# A nanobody against a DUF1488 domain-containing protein

Our target is a DUF1488 domain-containing protein from Gammaproteobacteria.

Target sequence: MDTIVHKQKKTGDGSISFPGGLHSWNPVTEVITIAAQVSGNRVSCKIGFADIESKFKEVSEDPLLTAKTYHKEIESAARKLIENKSYEKDGSIMISLKDLSN

Starting nanobody, numbered sequentially along the chain: QVQLQESGGGLVQAGGSLRLSCAVSGIIASKYAMYWYRQAPGKQRELVAIIFNRGTTYYADSAKGRFTISRDNTKNTVYLQMDNLKPEDTAVYYCNAKKRSVRYWGQGTQVTVSS

In silico complex, binder last:
Amino acid sequence: MDTIVHKQKKTGDGSISFPGGLHSWNPVTEVITIAAQVSGNRVSCKIGFADIESKFKEVSEDPLLTAKTYHKEIESAARKLIENKSYEKDGSIMISLKDLSN
Amino acid sequence: QVQLQESGGGLVQAGGSLRLSCAVSGIIASKYAMYWYRQAPGKQRELVAIIFNRGTTYYADSAKGRFTISRDNTKNTVYLQMDNLKPEDTAVYYCNAKKRSVRYWGQGTQVTVSS
């Protein structure tokens, strides 16, 4: 039984997914949050809407539509930060402009 | 020249209603996210409501269930219908248009709610 649990631990360390449809937007801070699953645990990944606007030329003024449009780029940045264990004190991931790749 | 002109403010008894208008010129309002903010004396400006370019809306907790933001694209005008007004709604209300890093502000309209 625990040998299977070993696989869950290692799978969790390498298992990062984004279970779609779990985007939210805070209109006061203008921060978009997406959910990641990391080793079976939920991790909040945050990005400022202004950073998305700075990086990409074609951006809707609706932040959730914009996040949906660029979800691959946002998820790629989040994945790299998670793989590098670059967590904030609260266990979240903060994606900055420099973390977004073209 | 871009202009946002608020109107419809005034003095109203608690429990009453007002409709604010934001007449927009120099830009097409439906291509912008359109905001209503308010600022009471001695307080920071706070968000009230948003209507996005695609027509979806957002309301601050203080406004939910009492205020309605809408847009008339033929008049290039944004509205804030305010119902069941309370003395704590007393503030200057500002219209704001946002597209990327660009923001335009109106001059504001005073709303005063007496008990």

Every structure and binding outcome here is a computational prediction, and none has been measured.

## 1. S101G

We begin in the binder's CDR3 with S101G, at a serine that has no stable contact with the target. Probably, the mutation leaves the binder holding on about as tightly, so the starting design remains the current lead.

Gly101 just grazes the target's Glu53, and the binder's Phe52 picks up contact with the target's Glu61. The serine side chain seems to contribute little, which would explain why it is not missed.

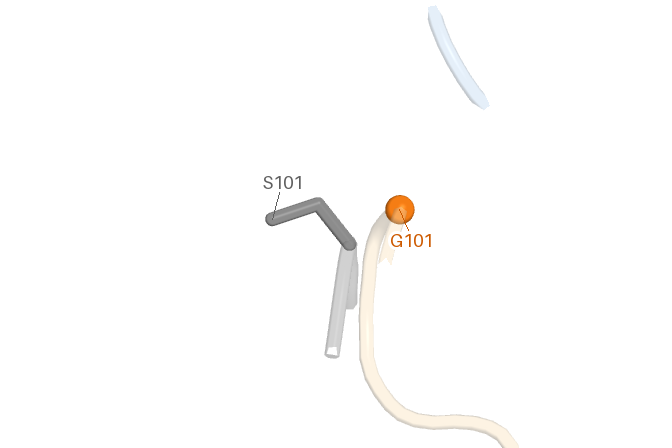
S101G, with no target residue near enough to draw; in the close-ups, the old side chain is gray, the new one orange and target residues blue. These views use one predicted model apiece and draw its polar contacts as dashes; the description keeps to bonds found in a majority of the models.

## 2. I50V and R103F

The binder's Ile50, in CDR2, rests against the target's Trp25, while Arg103, in CDR3, forms a salt bridge with the target's Glu30. Following I50V and R103F, this binder is predicted to bind more weakly, and we keep the current lead.

The variant cannot be placed reliably on the target, so we have no new contacts to read. Valine has less reach than isoleucine, and phenylalanine cannot pair with a carboxylate. Either could account for the loss.

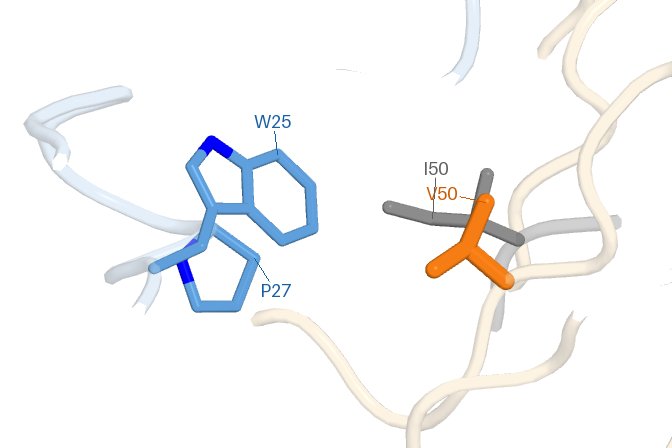
I50V beside the target's Trp25 and Pro27.

## 3. Y35W

Now to CDR1, where the binder's Tyr35 only brushes the target's Glu30. The prediction flags Y35W as a possible affinity gain, and this variant becomes the current lead.

Trp35 lies against the target's Trp25, and the binder's Phe52 gains contact with the target's Glu61. The larger indole ring probably reaches nonpolar surface that tyrosine leaves uncovered. Notice that the target's Trp25, on a strand, now has the binder's Trp35, Ile50 and Phe52 gathered around it.

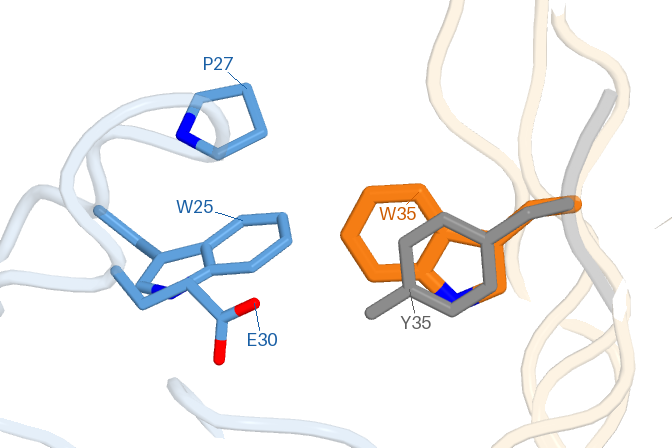
Y35W with the target's Trp25, Pro27 and Glu30.

## 4. N53D and R54L

This round changes neighbors in CDR2. The binder's Asn53 hydrogen-bonds to the target's Ser60 and to the backbone of Glu61, a residue it also leans on. The binder's Arg54 lies against the target's Leu65. One would expect the N53D and R54L variant to bind much more tightly than the current lead. It takes over, carrying Trp35 along.

Asp53 keeps the asparagine's contacts and also nestles against Ser60, while Leu54 stays on Leu65. Aspartate has nearly the shape of asparagine and is a strong hydrogen-bond acceptor, and leucine is a natural partner for another leucine. Both may help, but we cannot divide the credit.

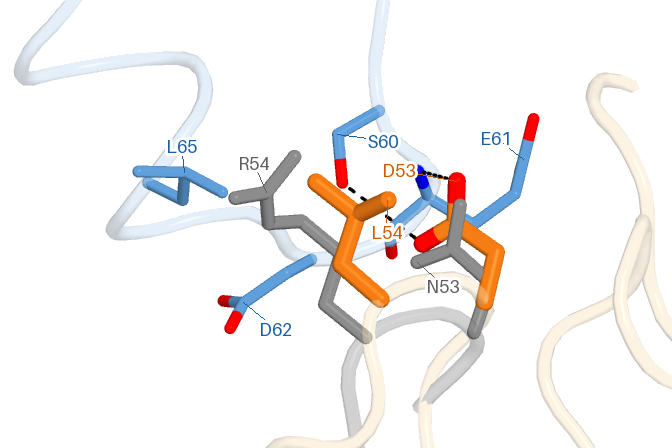
N53D and R54L with the target's Ser60, Glu61, Asp62 and Leu65.

## 5. D53E and R103Y

The binder's Asp53 is bonded to the target's loop at Ser60 and Glu61, and Arg103 pairs with the target's Glu30. In the prediction, D53E with R103Y leaves a far weaker binder, so neither is kept.

At binder position 53, glutamate retains the hydrogen bonds but loses the close packing against Ser60. Tyr103 finds no lasting partner, and the binder's Lys98 loses its salt bridge to the target's Glu53. Lost charge pairing is a plausible cause, although glutamate's extra length may also matter.

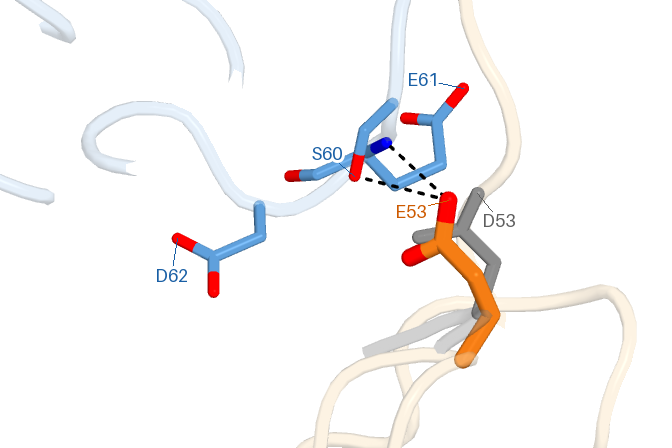
D53E beside the target's Ser60, Glu61 and Asp62.

## 6. D53Y

Here D53Y alone replaces the binder's aspartate, which hydrogen-bonds to the target's Ser60 and Glu61 backbone. Our note on this mutation is that predicted binding goes down sharply, and the current lead stays.

No dependable bound arrangement emerges. With only one mutation, though, we can pin the loss on this position. A bulky, neutral ring probably cannot fit where a short carboxylate meets the loop.

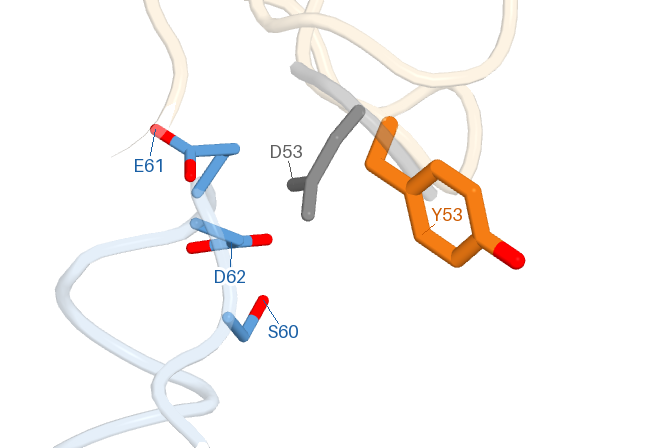
D53Y next to the target's Ser60, Glu61 and Asp62.

## 7. D53R and T56Y

Next, D53R replaces the same loop-binding aspartate, and T56Y replaces a CDR2 threonine that hydrogen-bonds to the target's Asp62. The pair is predicted to leave the binder holding on far less tightly, and we set it aside.

The modelled placement is too uncertain to give contacts. Arginine might look attractive near the acidic Glu61 and Asp62, but it is long and cannot accept hydrogen bonds as aspartate does. Tyrosine, meanwhile, would put its hydroxyl much farther out than threonine's. Either mismatch could be responsible.

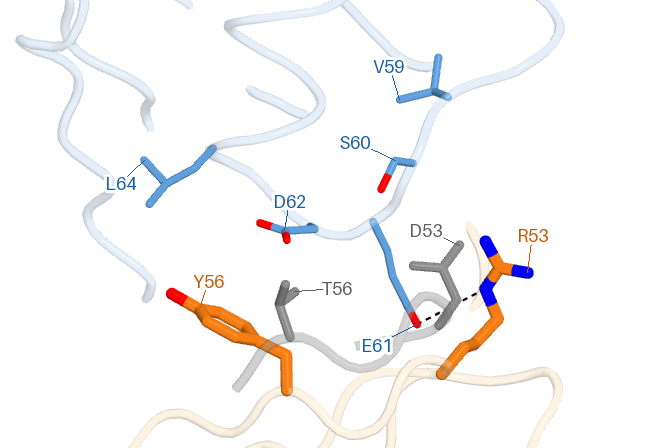
D53R and T56Y with the target's Val59, Ser60, Glu61, Asp62 and Leu64.

## 8. Y32R and D53E

The binder's Tyr32, in CDR1, just skims the target's Glu61, while Asp53 grips the loop there. Following Y32R and D53E, this binder is expected to bind much more weakly, so the current lead stands.

Arg32 still only skims Glu61, and the new glutamate holds no stable contact. The binder's Ala33 meets Glu61, but Trp35 leaves the target's Trp25, Thr56 loses the target's Asp62, and Lys98 loses the target's Glu53. Such scattered losses suggest that the whole binder shifts. Glutamate at position 53 is again a suspect, though we never see it alone.

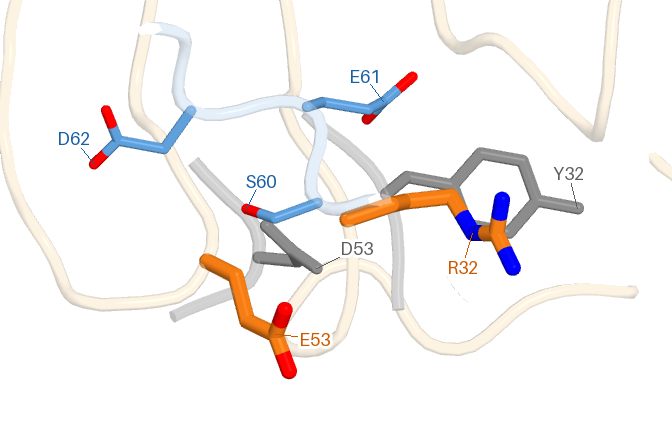
D53E and Y32R with the target's Ser60, Glu61 and Asp62.

## 9. L54Y and R100I

The binder's Leu54 sits against the target's Leu65. Arg100, in CDR3, lies along the target's Glu53 and hydrogen-bonds to the backbone of Glu53, Phe56 and Lys57, while its own backbone bonds to Glu61. The prediction flags L54Y with R100I as a possible large affinity loss, and both are dropped.

We get no trustworthy picture of this complex. Isoleucine has no side-chain donors to offer those backbone carbonyls, and tyrosine may be too bulky beside Leu65. This round cannot separate the two explanations.

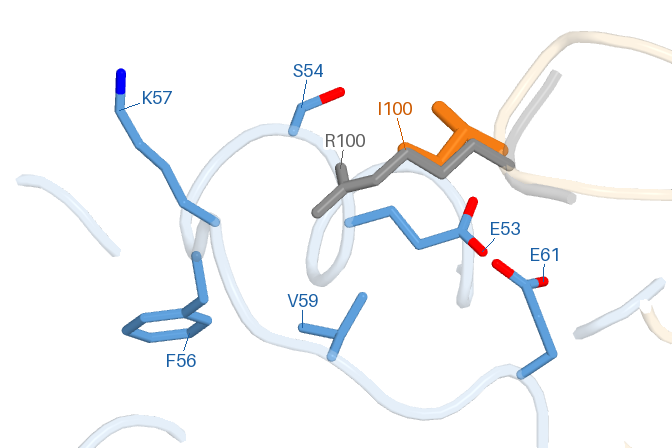
R100I among the target's Glu53, Ser54, Phe56, Lys57, Val59 and Glu61.

## 10. L54I

With L54I, we change the branching of the binder side chain that meets the target's Leu65. One would expect this variant to bind about as tightly as the current lead, which therefore keeps its leucine.

Ile54 stays against Leu65 and also reaches the target's Asp62. A hydrophobic side chain of the same size apparently does the same job, and the added contact brings no evident benefit.

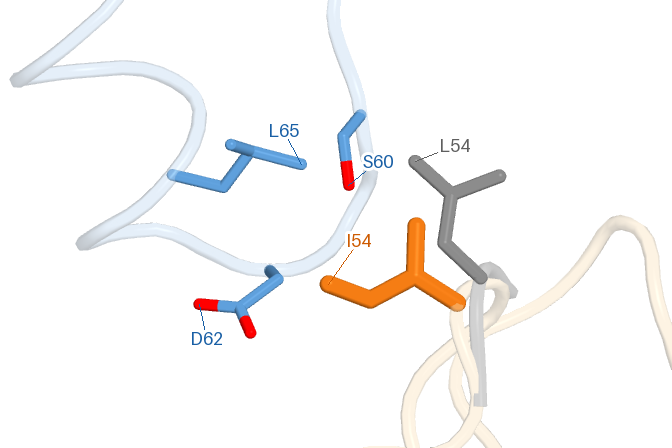
L54I with the target's Ser60, Asp62 and Leu65.

## 11. Y32F

Y32F removes the hydroxyl from the binder's Tyr32, which has only marginal contact with the target's Glu61. By prediction, it leaves a roughly equally good binder, and the current lead is unchanged.

Phe32 is just as peripheral. The hydroxyl seems to do little here, at least while the aromatic ring remains.

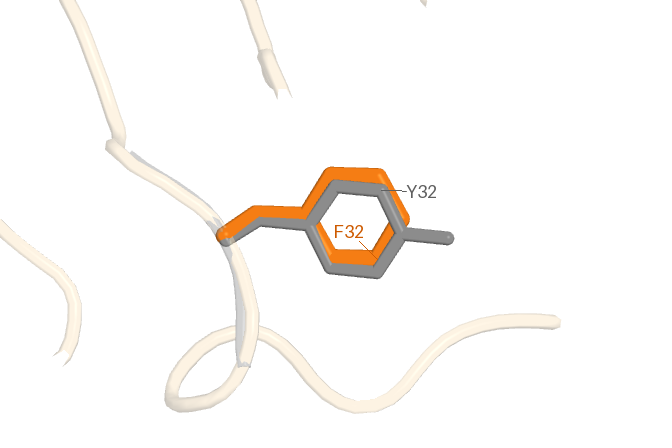
Y32F, with no target residue close enough to be shown.

## 12. I50Y and R103G

We return to the binder's Ile50, against the target's Trp25, and Arg103, paired with the target's Glu30. For I50Y with R103G, note that computed binding drops steeply. We carry neither forward.

The model gives no reliable placement. Tyrosine may crowd the space around Trp25, and glycine gives up the salt bridge while making the backbone more flexible. Each replacement of Arg103 so far accompanies a predicted loss, but always alongside another mutation.

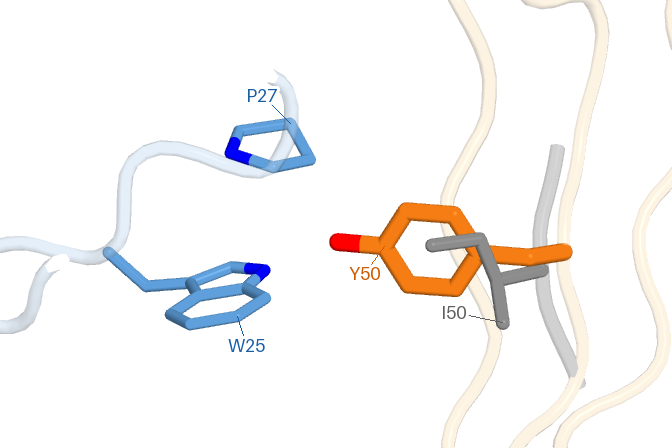
I50Y near the target's Trp25 and Pro27.

## 13. K31Y and I50L

K31Y changes a CDR1 lysine that lightly brushes the target's Glu61, and I50L changes the isoleucine resting on the target's Trp25. Together they probably leave the binder attached much less tightly in the prediction, so the current lead holds.

Tyr31 still brushes Glu61 and Leu50 still meets Trp25, so the contacts do not explain this result. Losing a positive charge near an acidic surface could matter, as could the altered branching at position 50.

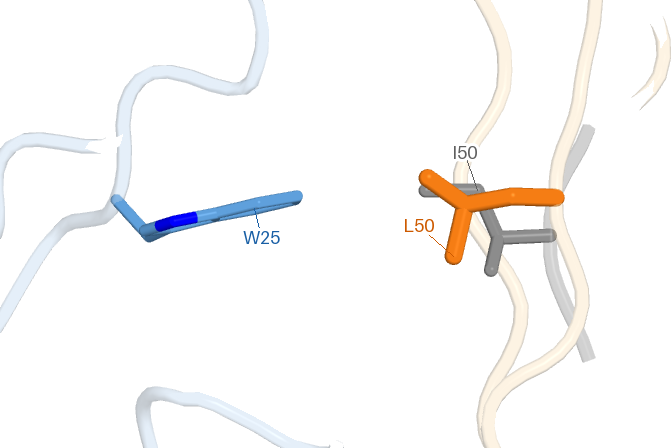
I50L against the target's Trp25.

## 14. F52Y

The binder's Phe52, in CDR2, lies against the target's Trp25, Glu61, Asp62 and Pro63. Following F52Y, which adds just a hydroxyl, this binder is predicted to bind far more weakly. We keep the phenylalanine.

Tyr52 hydrogen-bonds to Trp25 and stays against Trp25, Asp62 and Pro63, but no longer meets Glu61. The binder's Trp35 and Ile50 both lose Trp25, with Ile50 turning to the target's Pro27. Asp53 gains a bond to the target's Asp62 backbone but loses its packing against Ser60. Accommodating the hydroxyl seems to disturb the surrounding fit by more than the new hydrogen bonds repay.

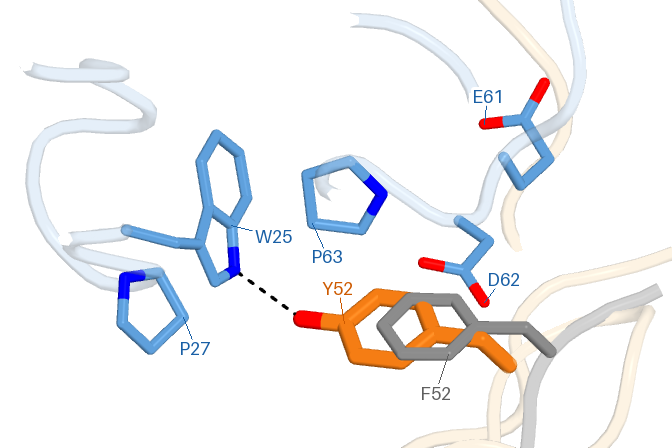
F52Y among the target's Trp25, Pro27, Glu61, Asp62 and Pro63.

## 15. Y32R and L54V

Y32R revisits the binder's tyrosine on the fringe of the target's Glu61, and L54V shortens the leucine against the target's Leu65. The computed flag here is a possible steep fall in affinity, and the pair is discarded.

Arg32 remains marginal, and Val54 meets the target's Asp62 and Leu65. The larger change is in CDR3, where Lys98 loses its salt bridges to the target's Glu53 and Glu61, and Lys99 comes away from Glu61. Both variants containing Arg32 disrupt Lys98, so the added positive charge may disturb it, although neither isolates that effect.

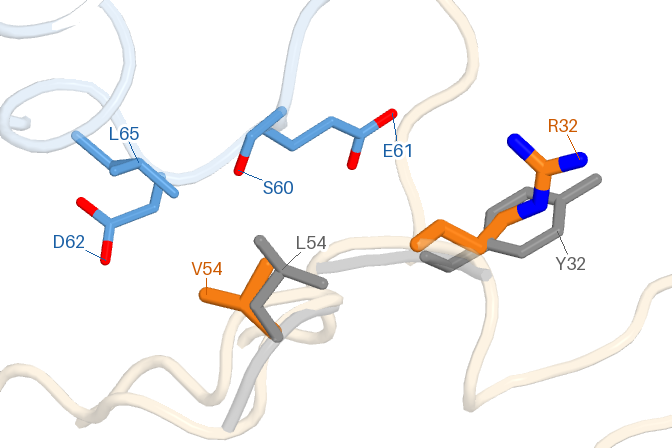
L54V and Y32R with the target's Ser60, Glu61, Asp62 and Leu65.

## 16. R100K

R100K replaces the binder's arginine that bonds to the target's backbone at Glu53, Phe56 and Lys57. One would expect this variant to bind about as tightly as the current lead, so arginine stays.

Lys100 keeps the packing and hydrogen bond at Glu53, plus its own backbone bond to the target's Glu61. The bonds to Phe56 and Lys57 disappear without apparent cost, suggesting that a long, positive side chain reaching Glu53 is enough.

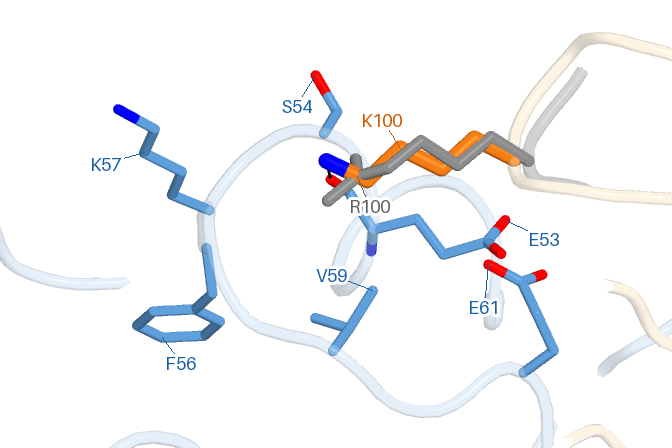
R100K with the target's Glu53, Ser54, Phe56, Lys57, Val59 and Glu61.

## What the predictions favor

The best design overall comes from round 4 and carries Y35W, N53D and R54L. It is predicted to bind far better than the starting nanobody, with moderate confidence in the modelled interface.

Final sequence: QVQLQESGGGLVQAGGSLRLSCAVSGIIASKYAMWWYRQAPGKQRELVAIIFDLGTTYYADSAKGRFTISRDNTKNTVYLQMDNLKPEDTAVYYCNAKKRSVRYWGQGTQVTVSS

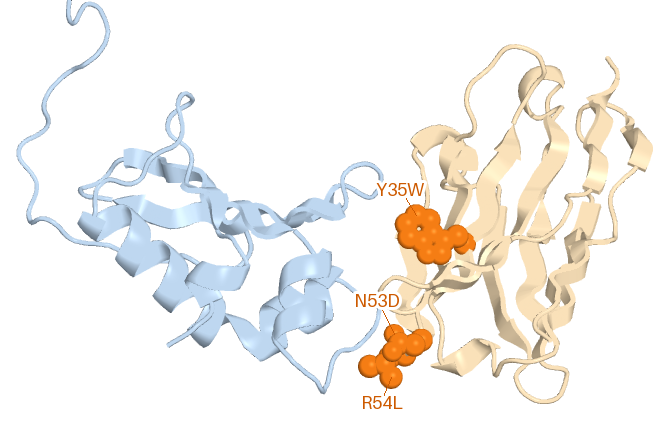
The whole final complex, with the target in pale blue, the binder in pale orange and side chains that differ from the start as orange spheres.

So what does this target want? Around its Trp25 and Pro27, the predictions favor a close nonpolar fit from the binder's Trp35, Ile50 and Phe52, with Leu47 and Tyr58 also covering Pro27. At its Ser60 to Asp62 loop, they favor short hydrogen-bonding side chains, the binder's Asp53 and Thr56. Against its Leu65, leucine or isoleucine serves at binder position 54.

The target's Glu30, Glu53 and Glu61 are met by positive charge in CDR3. The binder's Lys98 pairs with all of them, Arg103 pairs with Glu30, Lys99 rests against Glu61, and position 100 accepts arginine or lysine.

The clearest things to avoid are tyrosines at binder positions 52 and 53. On evidence from paired mutations only, the predictions also discourage lengthening position 53, replacing Ile50, putting arginine at 32, and removing the positive charge at 100 or 103.